User: What chemical problem does this site pose? The target is a peptidase S24/S26A/S26B/S26C domain-containing protein from a Gammaproteobacteria bacterium, and the design is a 63-residue minibinder.

Target: MSDTDIKAQIEAELAQGSCAASELIALQVIGDSMEPEFKHGAIVVIDQDAVIRDRVYVLVMIEGGLALRQLLIEDERYIIQPLNDAYMHERQEVPQSALKGVIVQQTPPKGRRKDRIIYTYES

Starting binder: MKEDIPAISLKGKNVYYYHNGKIYKVKYEDKYVDALALDFKDIDKETFIEMLEILLDVIKERQ

Predicted complex (target, then binder):
């Protein structure tokens, strides 16, 4: 698939003007701070309109840029933490405005569509 | 520890590319596809295509 074909596909999706499309982000996991759940190279999909709930996985703006973390909600305080114990010193409180969306799906590194994990967060 | 995660999103008629703490925007109607703003040196082409295909699949599933 050429670069020209990819650009044409993007333009076609934009012309459709789907409301659902406007609130989703795909990103690649870099590093190991969210291991074992998210490995380096995984592709996650972020829903910017998803309900912010305790223990969901979030995209968050911190010092140095965007990061992936687990969210804990304690008495209306938003605490983010990595999943990898080696990074627990990065646990910190953030304002609600730092939360950019919730991870709703991942495709593991070198995984196929059938290998994806869908996060519904149903208890 | 700092993670700078490359990301792609579609919002209305705009493609947003996020990298190194910056957001690059591409407008369809302006044909503002700045090759410098979509610097593939920090994300390989195959990864970019995979991310876009995954995102488009989710969008279609939600329609």

Advisor: The binder must pair with an exposed strand backbone, cover the greasy side chains around it and accommodate nearby charges. Initially, binder I8 hydrogen-bonds to target A26, while a binder helix covers target L24, I43 and V45. All structures and binding outcomes here are computed, not measured.

User: Binder I59, in that helix, rests against target A21. What does the replacement I59F do?

Advisor: It ranks worse, so the start remains the working design. The complex cannot be modelled reliably; the ring may be too bulky here.

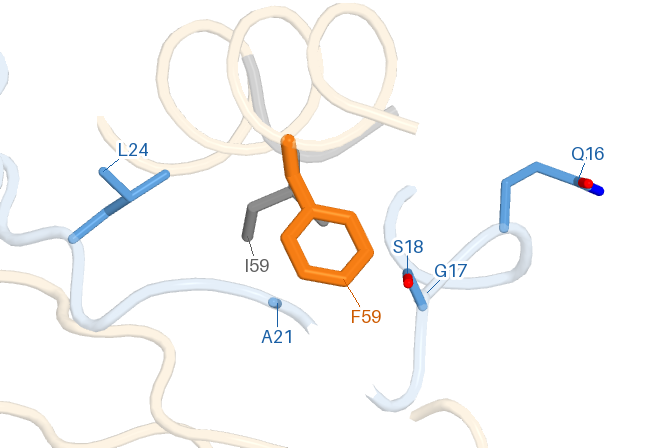
I59F near target A21 and L24, with the old side chain gray, the new one orange and target residues blue. Throughout, dashed lines are the polar contacts of just the one model drawn; a bond that most other predictions lack is treated as absent in the text.

User: Binder loop residue I5 touches target L27, A67 and L68. What about I5M?

Advisor: This is predicted to bind better and becomes the working design. Methionine keeps those contacts and adds target Q28, I30 and L66, probably because its longer, flexible chain reaches further across the hydrophobic patch.

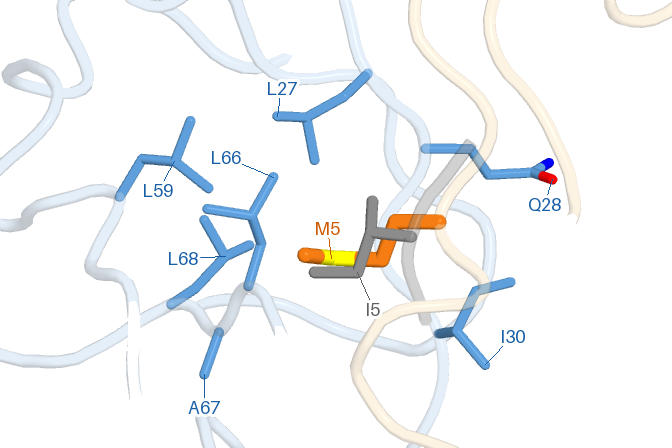
I5M among target L27, Q28, I30, L66, A67 and L68.

User: And K11N? That lysine, in the binder's first strand, now has no stable target contact.

Advisor: The design ranks far worse and is dropped. Asparagine grazes target S22 and E23, and the binder shifts. Its weaker preference for strands might matter, but the contacts offer no clear explanation.

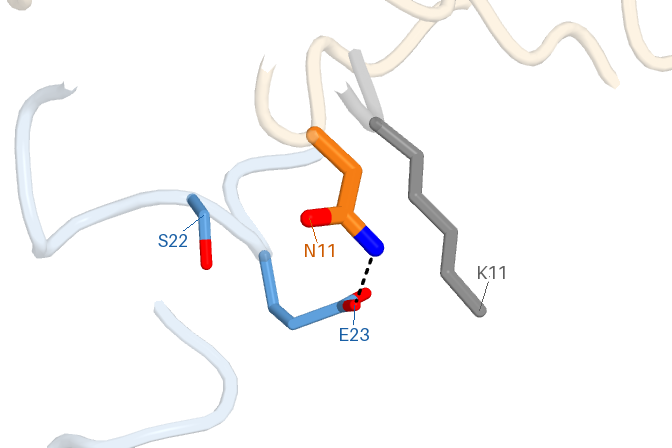
K11N beside target S22 and E23.

User: Suppose M5I, K11T, L36I and A37S come together. Of these binder residues, only M5 holds the target, at the patch around L27.

Advisor: The set is predicted to be very damaging. Isoleucine retains only target L27 and L66, threonine meets target S22 and E23, and the other two stay clear. Reversing I5M plausibly contributes, though the four effects cannot be separated.

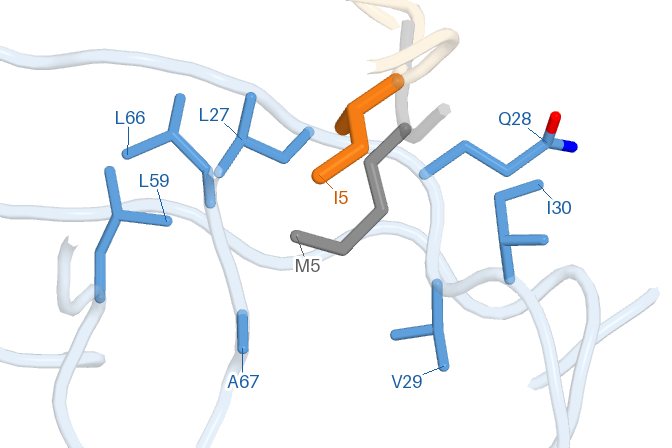
M5I near target L27, I30 and L66.

User: What of K13L, L36F, E53D and I54T? Binder I54 lies against target I43 and T107; the others lack steady contacts.

Advisor: Together they rank far worse, with no trustworthy placement of the binder. A smaller, polar threonine may cover target I43 poorly, but any of the four could be responsible.

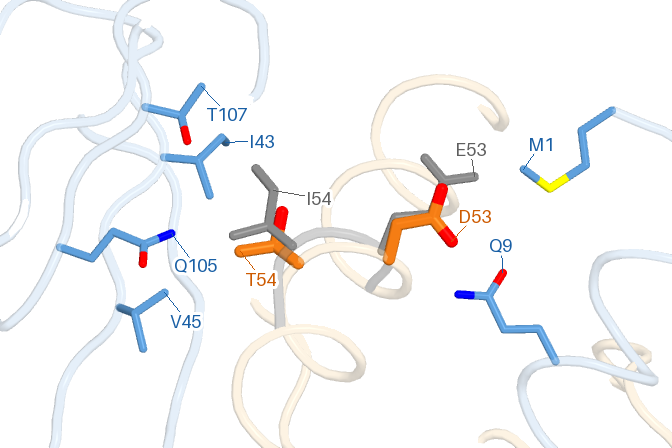
I54T and E53D overlaid on the earlier pose, near target I43, V45 and T107.

User: Binder I8 pairs backbone to backbone with target A26. How does I8L fare?

Advisor: It is predicted to be advantageous, and joins M5 in the working design. Leucine keeps the same hydrogen bond, so the contacts do not explain the gain.

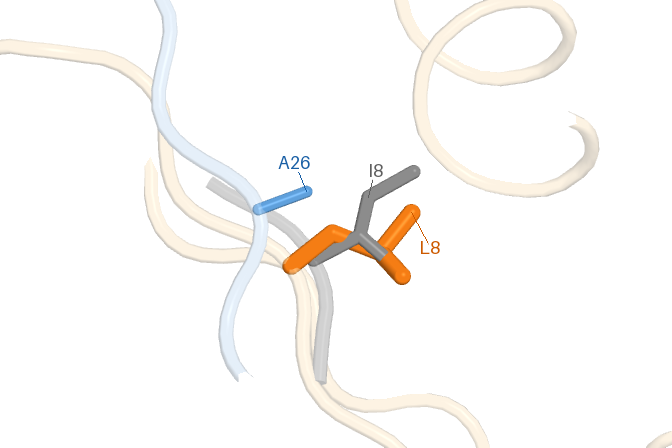
I8L beside target A26, with the old binder overlaid on the new pose.

User: What happens with I23K, in the binder's third strand, where isoleucine makes no lasting target contact?

Advisor: Predicted binding is much worse. Lysine makes none either, but binder F40, K45 and F48 gain contacts with the target's helix, while binder R62 leaves target L24. A charge here may disturb the binder's own hydrophobic packing.

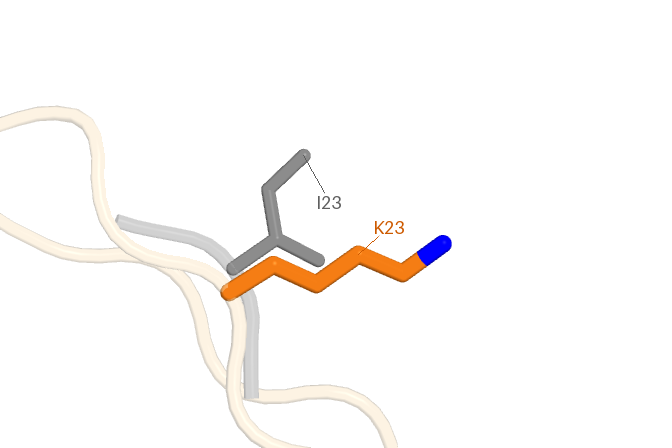
I23K, with the old binder overlaid on the new pose and no target residue close enough to draw.

User: Binder A7, in the first strand, touches target L27. What does A7G do?

Advisor: It ranks far worse. Glycine only skims target A26 and L27. Removing the methyl group likely costs hydrophobic contact and loosens the pairing strand.

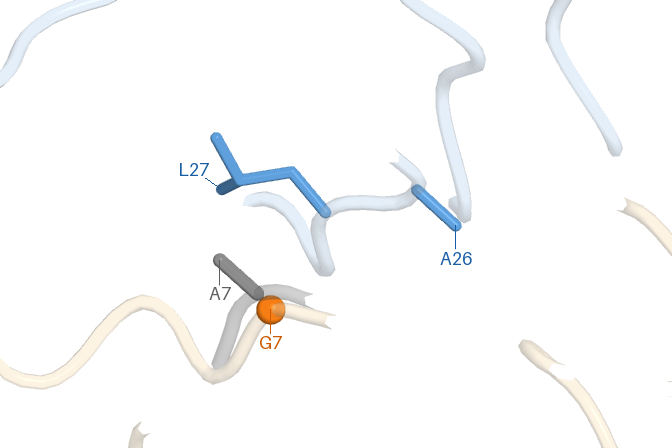
A7G by target A26 and L27, with the old binder overlaid on the new pose.

User: And L56I, at a binder helix position currently without a steady target contact?

Advisor: The replacement is predicted to be tolerated, without gain, so leucine stays. Isoleucine also remains off the target, which presumably makes the shape difference unimportant.

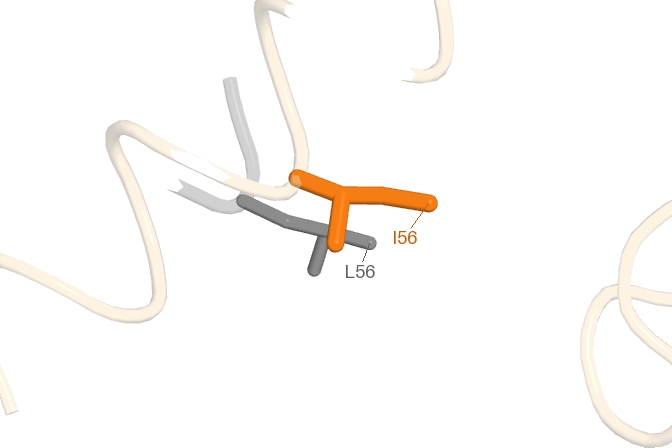
L56I, with no target residue close enough to draw.

User: Binder I59 now just brushes target L24. What about I59L?

Advisor: The ranking is about level, and isoleucine is kept. Leucine settles against target L24 as the binder shifts. This position seems to accept an aliphatic chain of similar size more readily than phenylalanine.

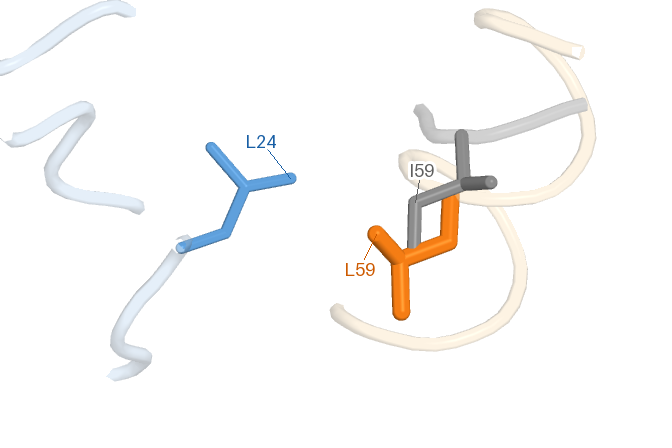
I59L beside target L24.

User: Consider N20H, M51F, L55M and V58Y. Binder N20 is off the interface, M51 touches target A26, L27 and I43, L55 touches target L24 and A26, and V58 touches target V45.

Advisor: This design ranks far worse and yields no dependable model of the complex. Two new rings may overcrowd the helix face, although no replacement is isolated.

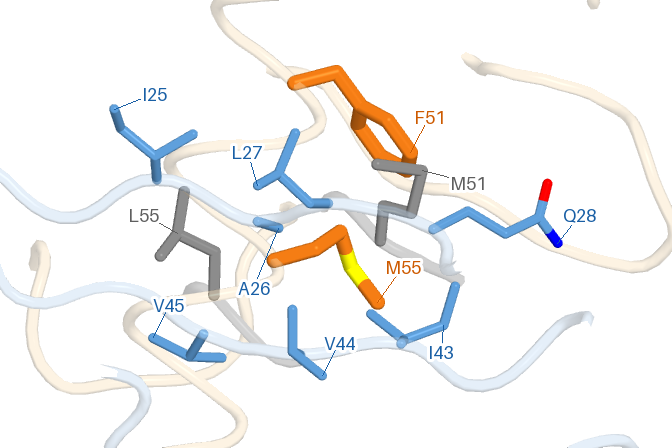
M51F and L55M overlaid on the earlier pose, near target A26, L27, I43 and V45.

User: How about M5F, A7I, S9I and K11T? Binder M5 spans its patch, A7 meets target L27, S9 grazes target L24 and I25, and K11 is free.

Advisor: The combination is predicted to bind much worse. Phenylalanine keeps target L27, I30 and L68 but loses Q28, L66 and A67. Binder I7, I9 and T11 touch target L27, I25 and E23, respectively. The rigid ring may fit less well than methionine, but the cause is unresolved.

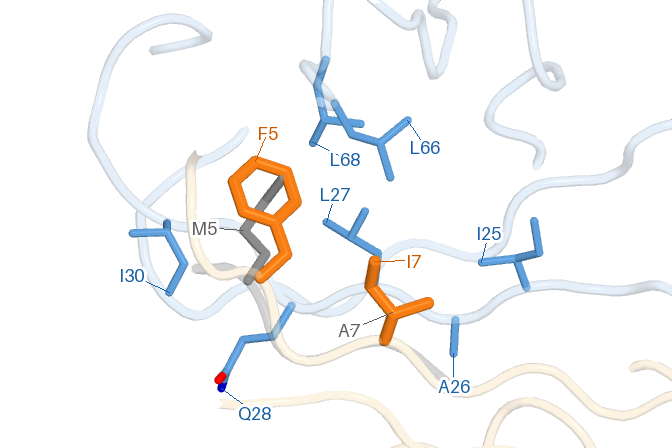
M5F and A7I near target L27, I30, L66 and L68, with the old binder overlaid on the new pose.

User: What does A7M do alone, replacing the alanine against target L27?

Advisor: It ranks about the same and is not adopted. Methionine reaches target L66 as well as L27, so there appears to be room, though the added contact brings no clear benefit.

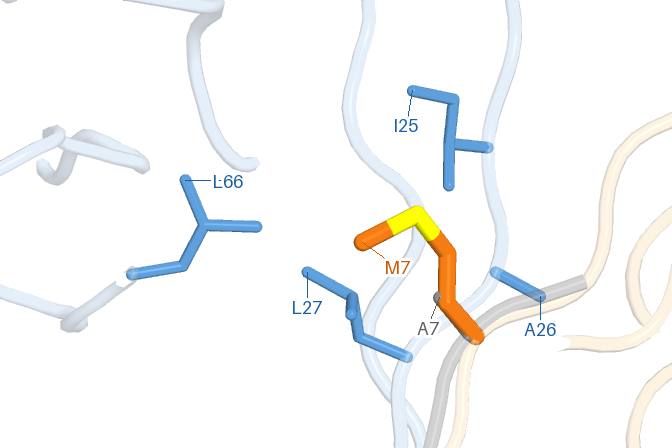
A7M near target L27 and L66, with the old binder overlaid on the new pose.

User: And E3N, where the binder's loop glutamate lightly touches target I30?

Advisor: Predicted binding is essentially unchanged, so glutamate remains. Asparagine makes the same glancing contact, suggesting the charge matters little.

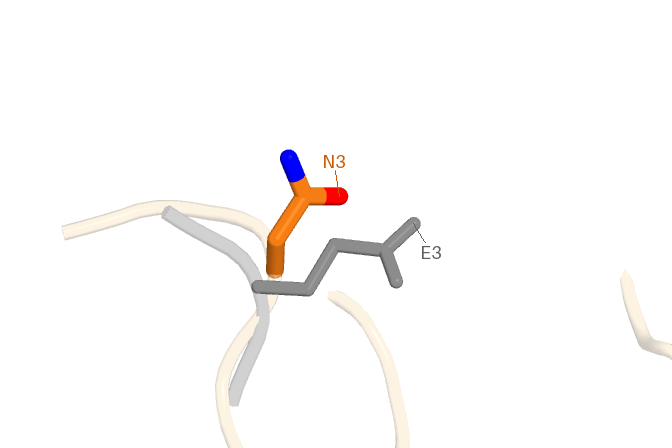
E3N, with no target residue close enough to draw.

User: Take A7M, S9I, A35L and E46D together. Binder A7 touches target L27, S9 grazes target L24 and I25, and the others have no steady contact.

Advisor: The design ranks better, and all four enter the working design. The binder shifts: M7 contacts target I10, I25, L27 and L66, I9 rests on target I25, and K11 hydrogen-bonds to the backbone of target E13. Binder L35 and D46 stay clear. Broader hydrophobic coverage may help, but A7M alone is neutral and S9I also appears in a losing set, so no single replacement earns the credit.

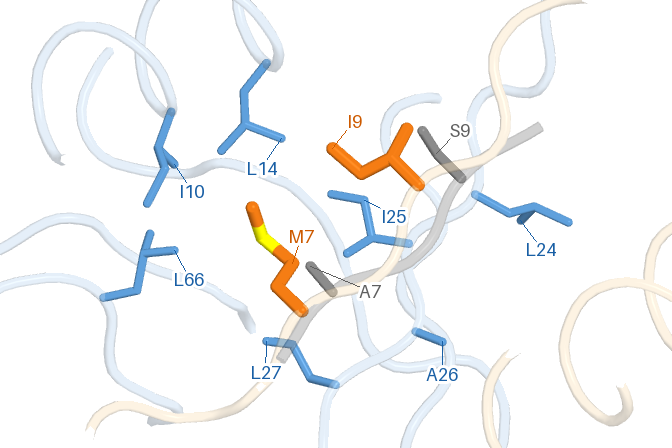
A7M and S9I near target I10, I25, L27 and L66.

User: What about E3Y, L8H, E50N and E61R? Binder E3 brushes target I30, L8 pairs with target A26, E50 touches target I43, and E61 forms salt bridges with target R113 and R116.

Advisor: They are predicted to be severely damaging. Binder R61 hydrogen-bonds to target Q105 and touches I118, but sits near the like-charged target R116. Binder H8 loses the backbone bond, Y3 and N50 make only faint contacts, and M5 loses part of its patch as the binder moves. Charge repulsion and disrupted strand pairing are both plausible causes.

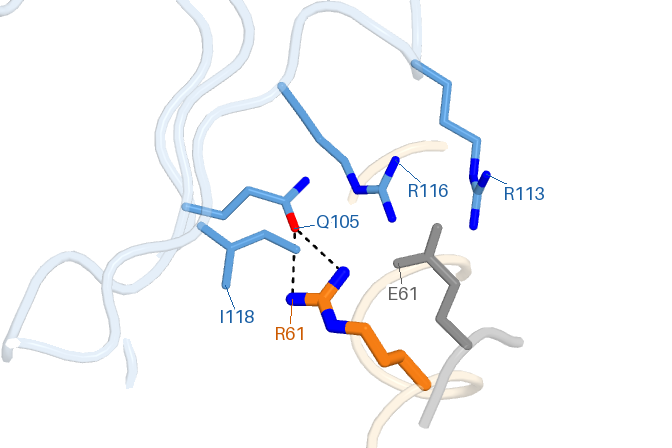
E61R among target Q105, R113, R116 and I118.

User: Binder M7 now touches target I10, I25, L27 and L66. How does M7V compare?

Advisor: It ranks worse, so methionine stays. Valine only skims target I25, A26, L27 and L66, and is probably too short to fill the space in this arrangement.

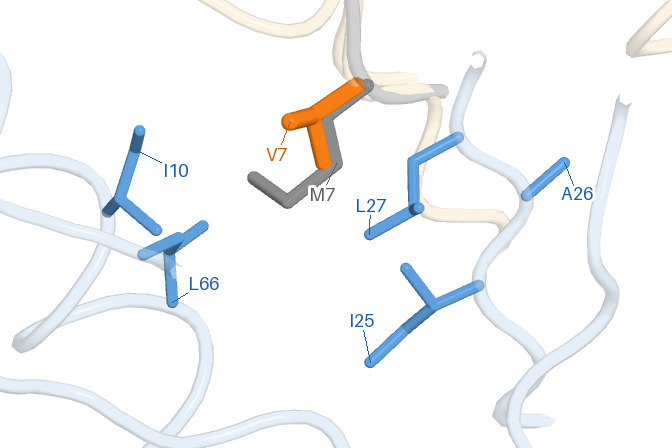
M7V near target I10, I25, L27 and L66.

User: And T47L, where the binder's helix threonine grazes target Q28?

Advisor: The ranking hardly moves, and threonine is retained. Leucine makes fuller contact with target Q28, but covering a polar side chain may offer little.

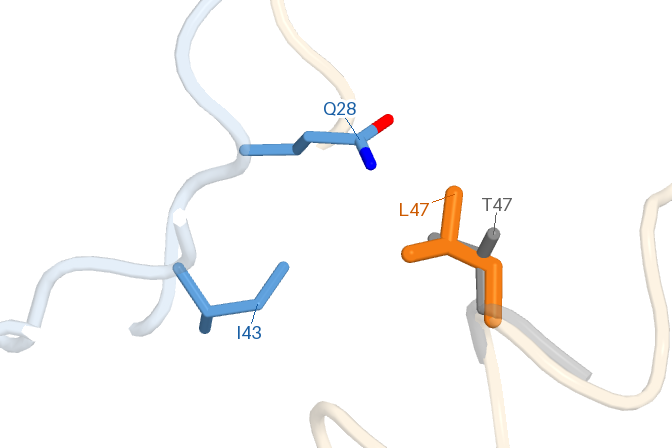
T47L near target Q28 and I43.

User: Which design is best overall?

Advisor: The one carrying I5M, A7M, I8L, S9I, A35L and E46D. It ranks far better than the start, and its interface is predicted with confidence.

Final binder: MKEDMPMLILKGKNVYYYHNGKIYKVKYEDKYVDLLALDFKDIDKDTFIEMLEILLDVIKERQ

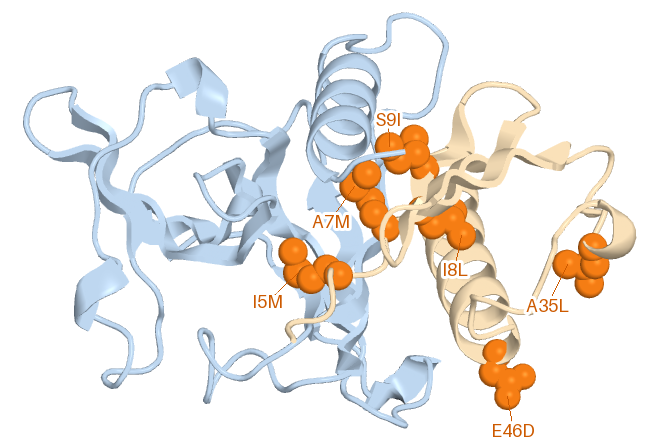
The final complex, with the target pale blue, the binder pale orange and side chains that differ from the start as orange spheres.

User: What does this target want from a binder?

Advisor: The predictions favor a strand paired through binder P6 and L8 with the backbone of target Q28 and A26, with leucine preferred to isoleucine at position 8. They favor flexible, hydrophobic methionine at binder position 5, across target L27, I30 and L66 to L68. Binder M7 and I9 cover target I25 and its surroundings, though their advantage appears only within a combination.

On the binder's helix, the models keep nonaromatic, hydrophobic M51, I54, L55 and V58 over target L24, A26, I43 and V45. Acidic binder E61 faces target R113 and R116, and basic binder R62 faces target D47.

The predictions disfavor glycine or valine at binder position 7, asparagine at 11, lysine at 23 and phenylalanine at 59. Rings at 5, 51 or 58, threonine at 54, histidine at 8 and arginine at 61 are also suspect, but that evidence comes only from grouped replacements.